# Editing an antibody against bis(5'-nucleosyl)-tetraphosphatase

How does an antibody grip a surface that is already comfortable in water? This site on asymmetrical bis(5'-nucleosyl)-tetraphosphatase spans helices and loops rich in acidic and polar side chains, with hydrophobic groups scattered among them. A binder has to make up for the hydrogen bonds to water that it displaces.

Target: MAVRACGLIVFRLLANCVPPKDNIEYLLLQTSYGKHHWTPPKGHVDPGEDDLTTALRETQEEAGLTAEHLRVIDGFVQQLRYEVQGKPKEVLYWLAELRDPETELTLSDEHQDYRWARLEDACSLAQYKDMQDTLRAAHQYLETWKHKQ

Starting antibody variable domains: VH: EVQLQESGPSLVKPSQTLSLTCSVTGDSISSGLWSWIRKFPGNKLEYMGYINSRGGTHYHPSLKSRISITRDTSKNQYYLQLNSVTTEDTATYYCARLSKGYWGQGTSVTVSS VL: DIVLTQSPATLSVTPGDSVSLSCRASQSILIFLHWYQQKSHESPRLLIKYASTLESGIPSRFSGSGSGTDFTLSINSVETEDFGMYFCQQAFSATYTFGGGTKLEIK

Predicted complex (target, then binder):
């Protein structure tokens, strides 16, 4: 069956945006290998590990963000399917806020760069339609969520 | 094979600054988190802090006013400075890359008049 | 700070016995708990990461379980090289903390 991974769409809310229409930035990491793709933090599910725990663990390993830094947003999970080297891959993405938007990241050697990007720039970096659709779904969910906060 | 080795003085007088070096081979300190940990007499471990791949630091709150962790990526070394030491700082000091389970051998430091 | 309380403080056993060591966190740390072994005059050695994942090169007689606040390190059929100190460490918060340790000693 498809290789399964879990990841975390990490966002931050920019301060001092009035009106705050476009105050959301998304975290993307650039791989240090292959075609240097940009994706949110993600990785393979370990034996006995549930999907959200995997997403949090991989975010800590790849971006240096601990579970304490993050607020998982209830009610959002999105599935993304695509191919890597001709093999099907499945990624489940959860959504989390970085509590302090100025928190520094610590990349693993699997990633060479990172970027905080507004929706359209994040979609441009991600390139793949399924990832772009996932980011847009997260953004639409967050527009409703942040008005209820 | 990754190796971490602590070096520095084994005896420091009270009120002086403790300075230690961690020399790393087999891995680059330009990625990941690089830590200092100490073990007190009585086997109590205290996490002191880290330096990250961008040179940013995080320190245990109890040490924040006296601790400094720095690095030299060209030498693949990172450093601990602990100011104004007292006898309570007597401990074995370790450098470590905790996420990968790498620890140095530890260096014993005694703070005494 | 997140306090980790290990029990018992000392555990005296005969080689061949099976044992469990407890680590309890003052708040939920999910699965962000690691276990270390430290023998006399040696540096700590990572055994278990993320509550239950066995580190490469560690014998399968070691296992970890738990999540939230209660965690257990188990050793099935203790061997003579297993005697020493065992520490848990949380990585839920960037201010990492260690438990007070359990001494595993020969009876």

All structures and binding effects here are computed predictions, not laboratory measurements. Residues are numbered sequentially along each chain. Each variant is built on and compared with the best so far, called the working design.

## Light-chain Tyr92 and Asp94

What happens with tyrosine in place of Phe92 and aspartate in place of Ala94, both in the light chain?

Result: The predicted effect is strongly negative. Light-chain Phe92 originally lies against target Ala67 and Glu68, its backbone hydrogen-bonding to Thr66 and Glu68, while light-chain Ala94 only grazes the site. The variant has no reliable placement. Aspartate might repel target Glu68, but neither edit is isolated.

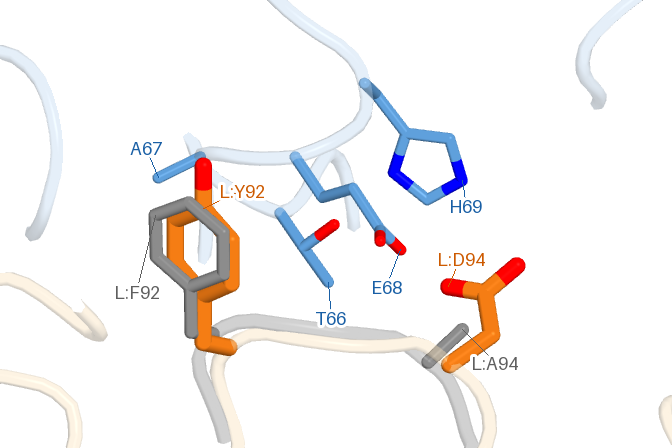
Light-chain Tyr92 and Asp94 overlaid on the earlier pose near target Thr66 to His69, with old side chains gray, new ones orange and target residues blue. In every panel, a dashed line is a polar contact in that particular model; the discussion ignores those that don't recur across predictions.

## Heavy-chain Tyr52 and light-chain Tyr32

What about tyrosine in place of both heavy-chain Asn52 and light-chain Phe32?

Result: This pair has a large negative predicted effect. The asparagine normally hydrogen-bonds to target Thr106, and the phenylalanine nestles among target Leu56, Arg57, Gln60 and Ala67. Extra bulk could disturb either spot, but the new arrangement is too uncertain to tell.

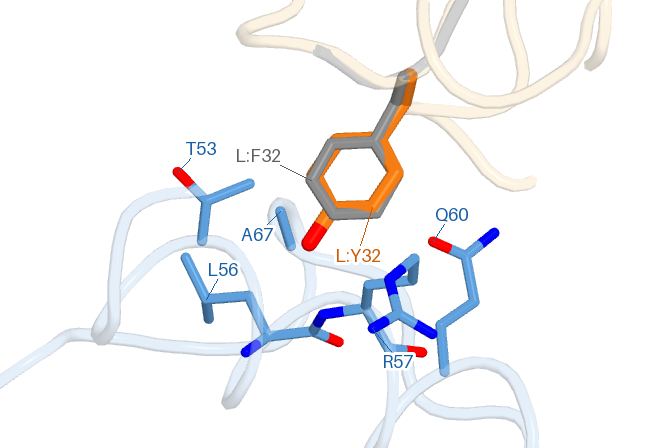
Light-chain Tyr32 overlaid on the earlier pose near target Leu56, Arg57, Gln60 and Ala67.

## Light-chain Ile30

How does isoleucine in place of light-chain Leu30 fare?

Result: The predicted effect is positive, and the edit joins the working design. Leucine brushes target Leu56 and Ala67, and isoleucine adds a light touch on Thr53. Branching nearer the backbone may suit this antibody loop, though such faint contacts explain little.

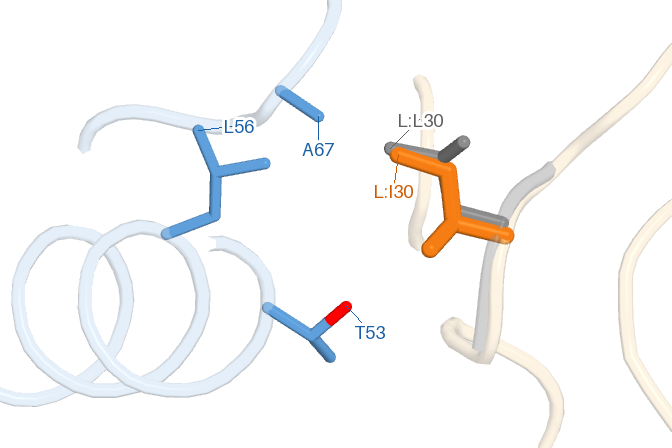
Isoleucine in place of light-chain Leu30, beside target Thr53, Leu56 and Ala67.

## Heavy-chain Tyr54

What does tyrosine do in place of heavy-chain Arg54?

Result: Its predicted effect is negative. Arginine rests against target Tyr114 and hydrogen-bonds to it, whereas tyrosine leans on target Leu105 instead. Heavy-chain Asn52 also trades a hydrogen bond with target Glu104 for one with the Leu105 backbone. Leaving Tyr114 is a plausible cost.

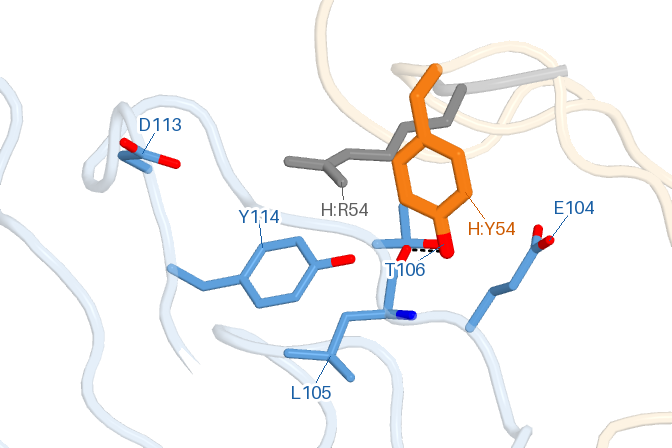
Tyrosine in place of heavy-chain Arg54, beside target Leu105 and Tyr114.

## Heavy-chain Asn32

What follows from asparagine in place of heavy-chain Gly32?

Result: The predicted effect is sharply negative. Glycine just skims target Thr106 and Leu107, and with asparagine no dependable binding geometry emerges. A side chain may be hard to accommodate in these particular surroundings.

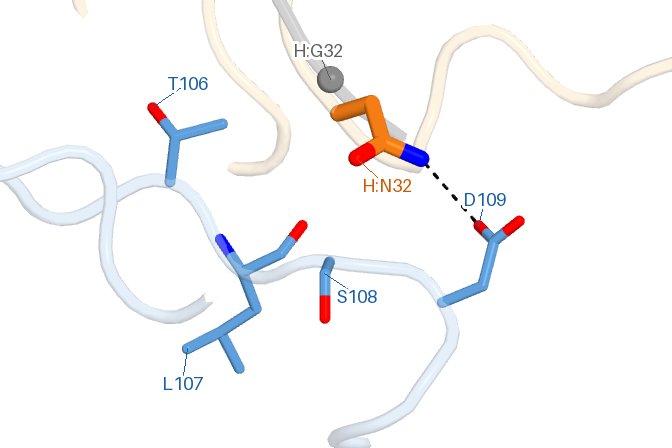
Asparagine in place of heavy-chain Gly32, beside target Thr106 to Asp109.

## Light-chain Leu31 and Leu32

How about leucine in place of both light-chain Ile31 and Phe32?

Result: A strongly negative effect is predicted. Isoleucine sits against target Thr53, next to the patch covered by phenylalanine, but the leucines' contacts cannot be established. Both edits preserve hydrophobicity, suggesting that shape matters at one or both positions.

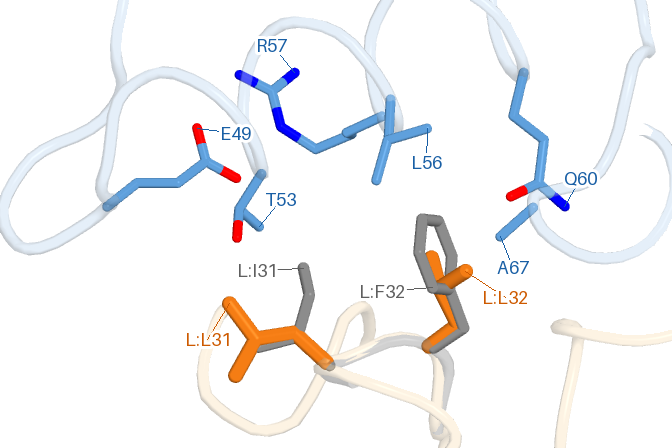
Light-chain Leu31 and Leu32 overlaid on the earlier pose near target Thr53, Leu56, Arg57 and Gln60.

## Heavy-chain Leu54

What happens with leucine in place of heavy-chain Arg54?

Result: The predicted effect is roughly neutral, so arginine stays. Leucine loses the hydrogen bond to target Tyr114 but, unlike tyrosine, still presses against it, hinting that the packing matters more. Heavy-chain Gly32 gains a backbone hydrogen bond with target Leu107, heavy-chain Asn52 again switches from target Glu104 to Leu105, and heavy-chain Asp27 approaches the like-charged target Asp109.

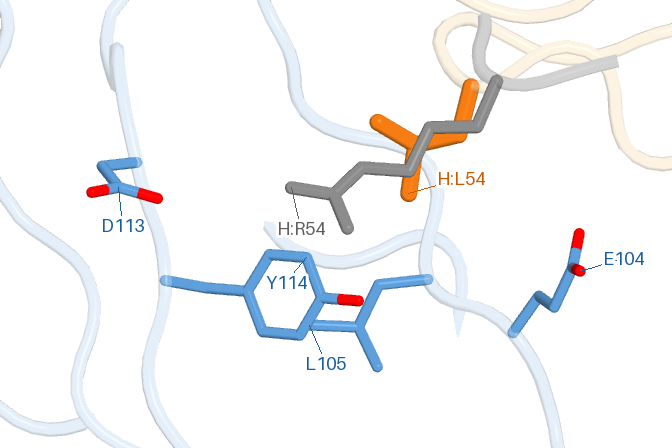
Leucine in place of heavy-chain Arg54, beside target Glu104, Leu105 and Tyr114.

## Heavy-chain Asn53 and light-chain Glu30

What comes of asparagine in place of heavy-chain Ser53, with glutamate in place of light-chain Ile30?

Result: Together, their predicted effect is strongly negative. Both old residues only graze the target, and the variant cannot be placed with confidence. A charge near hydrophobic target Leu56 could be costly, but the contacts do not settle the cause.

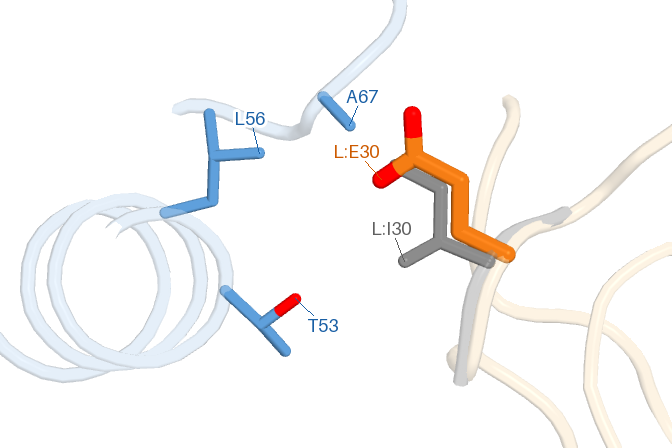
Light-chain Glu30 overlaid on the earlier pose near target Thr53, Leu56 and Ala67.

## Light-chain Arg32 and Tyr92

What if the light chain carries arginine in place of Phe32 and tyrosine in place of Phe92?

Result: The predicted effect is negative by a wide margin. Both phenylalanines contact target Ala67, and their replacements yield no trustworthy complex. Arginine may be repelled by target Arg57, although the tyrosine could also contribute.

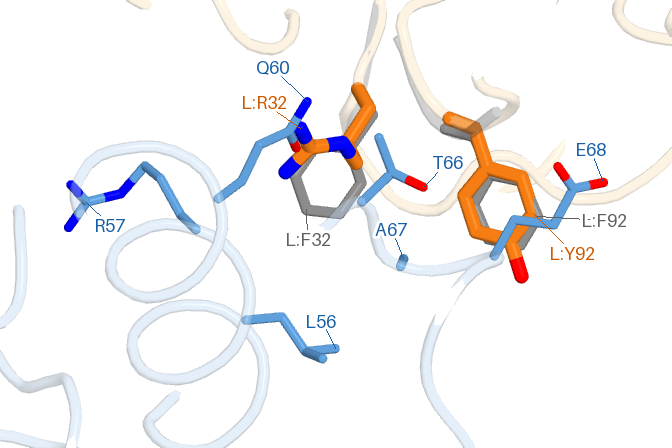
Light-chain Arg32 and Tyr92 overlaid on the earlier pose near target Arg57, Ala67 and Glu68.

## Heavy-chain Leu54 and light-chain Asn50

How does leucine in place of heavy-chain Arg54 combine with asparagine in place of light-chain Tyr50?

Result: The combination has a strongly negative predicted effect, and its placement is uncertain. Leucine alone is neutral, which points to losing the tyrosine. Its ring lies across target Arg57 and Glu61, a span that asparagine probably cannot cover.

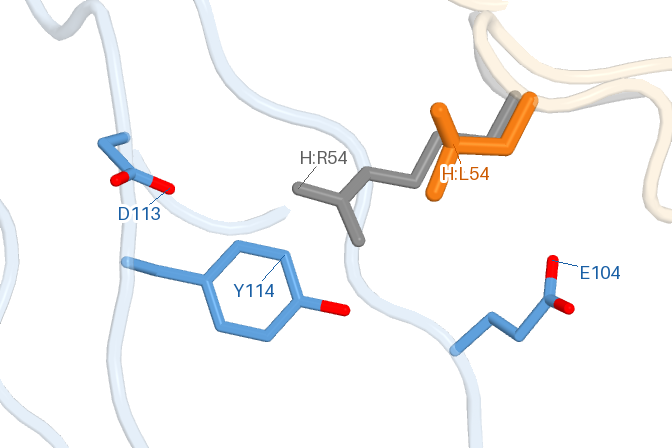
Heavy-chain Leu54 overlaid on the earlier pose near target Glu104, Asp113 and Tyr114.

## Heavy-chain Lys56 and light-chain Tyr93

What about lysine in place of heavy-chain Gly56 and tyrosine in place of light-chain Ser93?

Result: A large negative effect is predicted. Glycine scarcely reaches target Glu104, while serine fits against target Glu68 and hydrogen-bonds to it. Tyrosine may be too long to preserve that bond, but the new contacts are unresolved and either edit could be responsible.

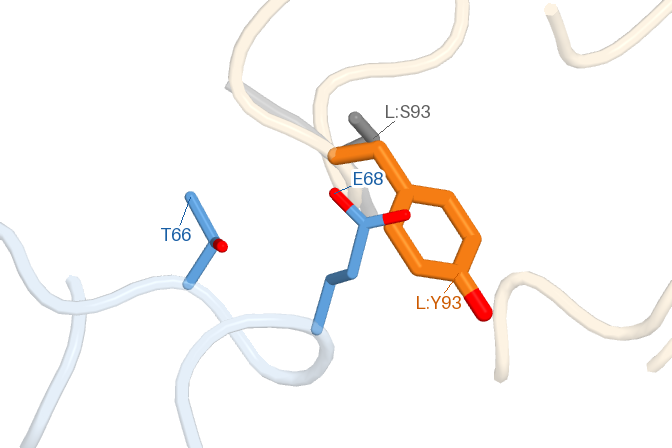
Light-chain Tyr93 overlaid on the earlier pose near target Thr66 and Glu68.

## Heavy-chain Thr31

What does threonine do in place of heavy-chain Ser31?

Result: Its predicted effect is essentially neutral, and serine stays. Both residues carry a hydroxyl, and both hydrogen-bond to target Asp109. A new salt bridge between heavy-chain Arg54 and target Asp113 brings no evident advantage.

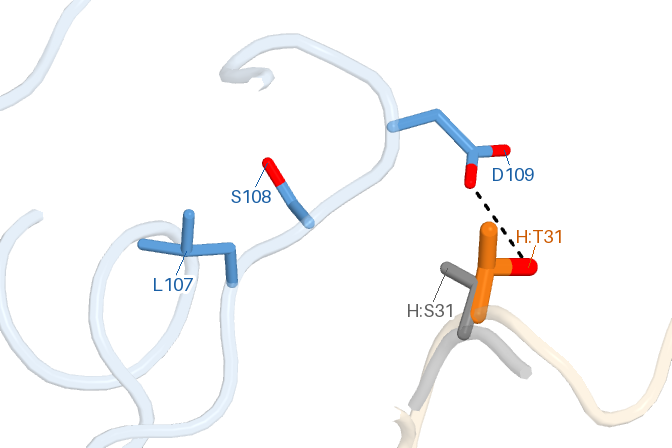
Threonine in place of heavy-chain Ser31, beside target Leu107, Ser108 and Asp109.

## Heavy-chain Asp53 and Leu56

What if the heavy chain carries aspartate in place of Ser53 and leucine in place of Gly56?

Result: The predicted effect is positive, and both enter the working design. Where the old residues make only glancing contact, aspartate rests on target Thr106 and hydrogen-bonds to the Leu107 backbone, while leucine lies against target Glu104.

Heavy-chain Arg54 gains a salt bridge to target Glu104, and both it and heavy-chain Asn52 now hydrogen-bond to the target's Leu105 backbone. These gains apparently outweigh hydrogen bonds lost from heavy-chain Ser31 and Asn52 to target Asp109 and Glu104, respectively. Neither edit can be credited alone.

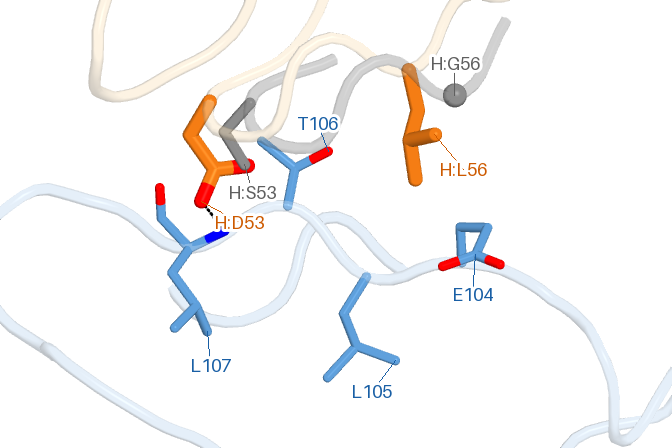
Heavy-chain edits to Asp53 and Leu56, beside target Glu104 to Leu107.

## Heavy-chain Thr54

How does threonine in place of heavy-chain Arg54 fare?

Result: Here the predicted effect is negative. Arginine engages target Glu104, Leu105 and Tyr114, whereas threonine keeps no persistent contact. It is probably too short, and it lacks the charge for a salt bridge.

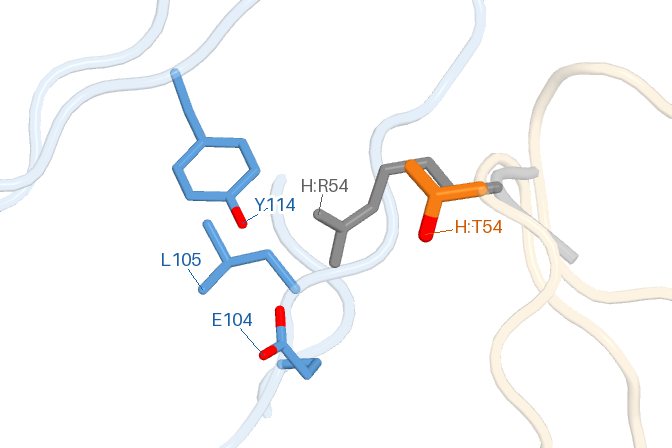
Threonine in place of heavy-chain Arg54, beside target Glu104, Leu105 and Tyr114.

## Heavy-chain Asn32 and light-chain Lys31

What comes of asparagine in place of heavy-chain Gly32, with lysine in place of light-chain Ile31?

Result: The pair has a positive predicted effect and is kept. Asparagine retains the backbone hydrogen bond that glycine now makes with target Leu107 and adds contact with Ser108. Lysine, like isoleucine, rests on target Thr53. Heavy-chain Asp53 also settles against target Leu107, although light-chain Tyr50 loses its packing against target Glu61 and heavy-chain Asp27 nears the like-charged target Asp109.

The same asparagine is strongly negative in the earlier design, so context matters. The lysine, or heavy-chain Asp53 and Leu56, could explain the reversal.

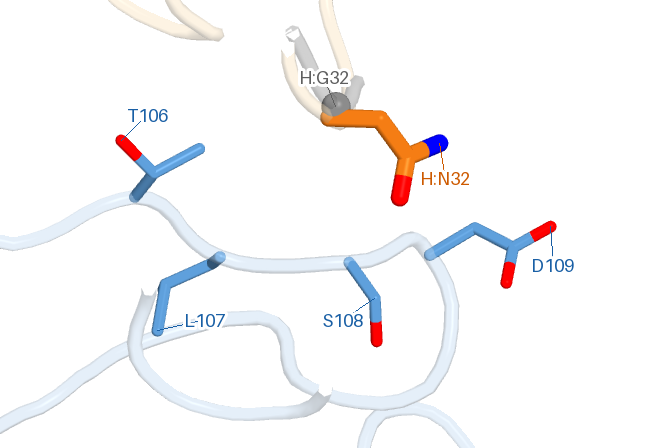
Asparagine in place of heavy-chain Gly32, beside target Leu107 and Ser108.

## What this target wants from a binder

The best design combines light-chain Ile30 and Lys31 with heavy-chain Asn32, Asp53 and Leu56. Relative to the start, the predicted effect is strongly positive, and the interface is modelled with confidence.

Its sequence: VH: EVQLQESGPSLVKPSQTLSLTCSVTGDSISSNLWSWIRKFPGNKLEYMGYINDRGLTHYHPSLKSRISITRDTSKNQYYLQLNSVTTEDTATYYCARLSKGYWGQGTSVTVSS VL: DIVLTQSPATLSVTPGDSVSLSCRASQSIIKFLHWYQQKSHESPRLLIKYASTLESGIPSRFSGSGSGTDFTLSINSVETEDFGMYFCQQAFSATYTFGGGTKLEIK

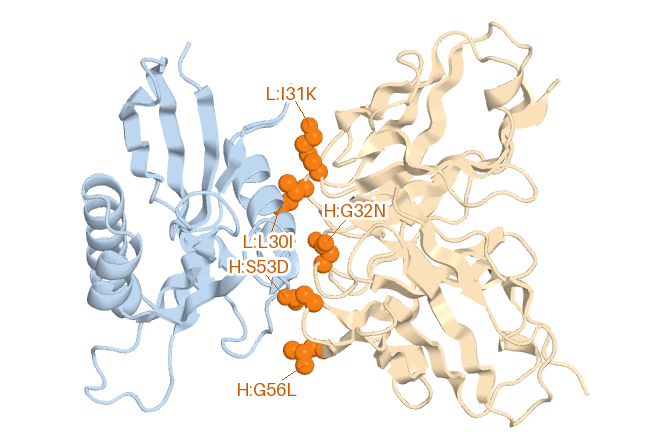
The whole final complex, with the target pale blue, the binder pale orange and side chains that differ from the start as orange spheres.

On the target's helices, the predictions favor keeping the aromatic light-chain Phe32, Tyr50 and Phe92, with the small, polar light-chain Ser93 at target Glu68. Isoleucine is preferred to leucine at light-chain position 30. Variants replacing those rings or that serine all fare much worse, though each carries a second edit.

Along the target loop from Glu104 to Asp109, they favor close packing and hydrogen bonds to the target backbone, supplied by heavy-chain Asn32, Asn52 and Asp53, with Leu56 adding nonpolar contact. Heavy-chain position 54 appears to need a side chain that stays against target Tyr114, as arginine does, so tyrosine and threonine are best avoided there. Simply adding positive charge is no dependable recipe for this acidic surface: the predictions favor local fit, judged in the context of the whole design.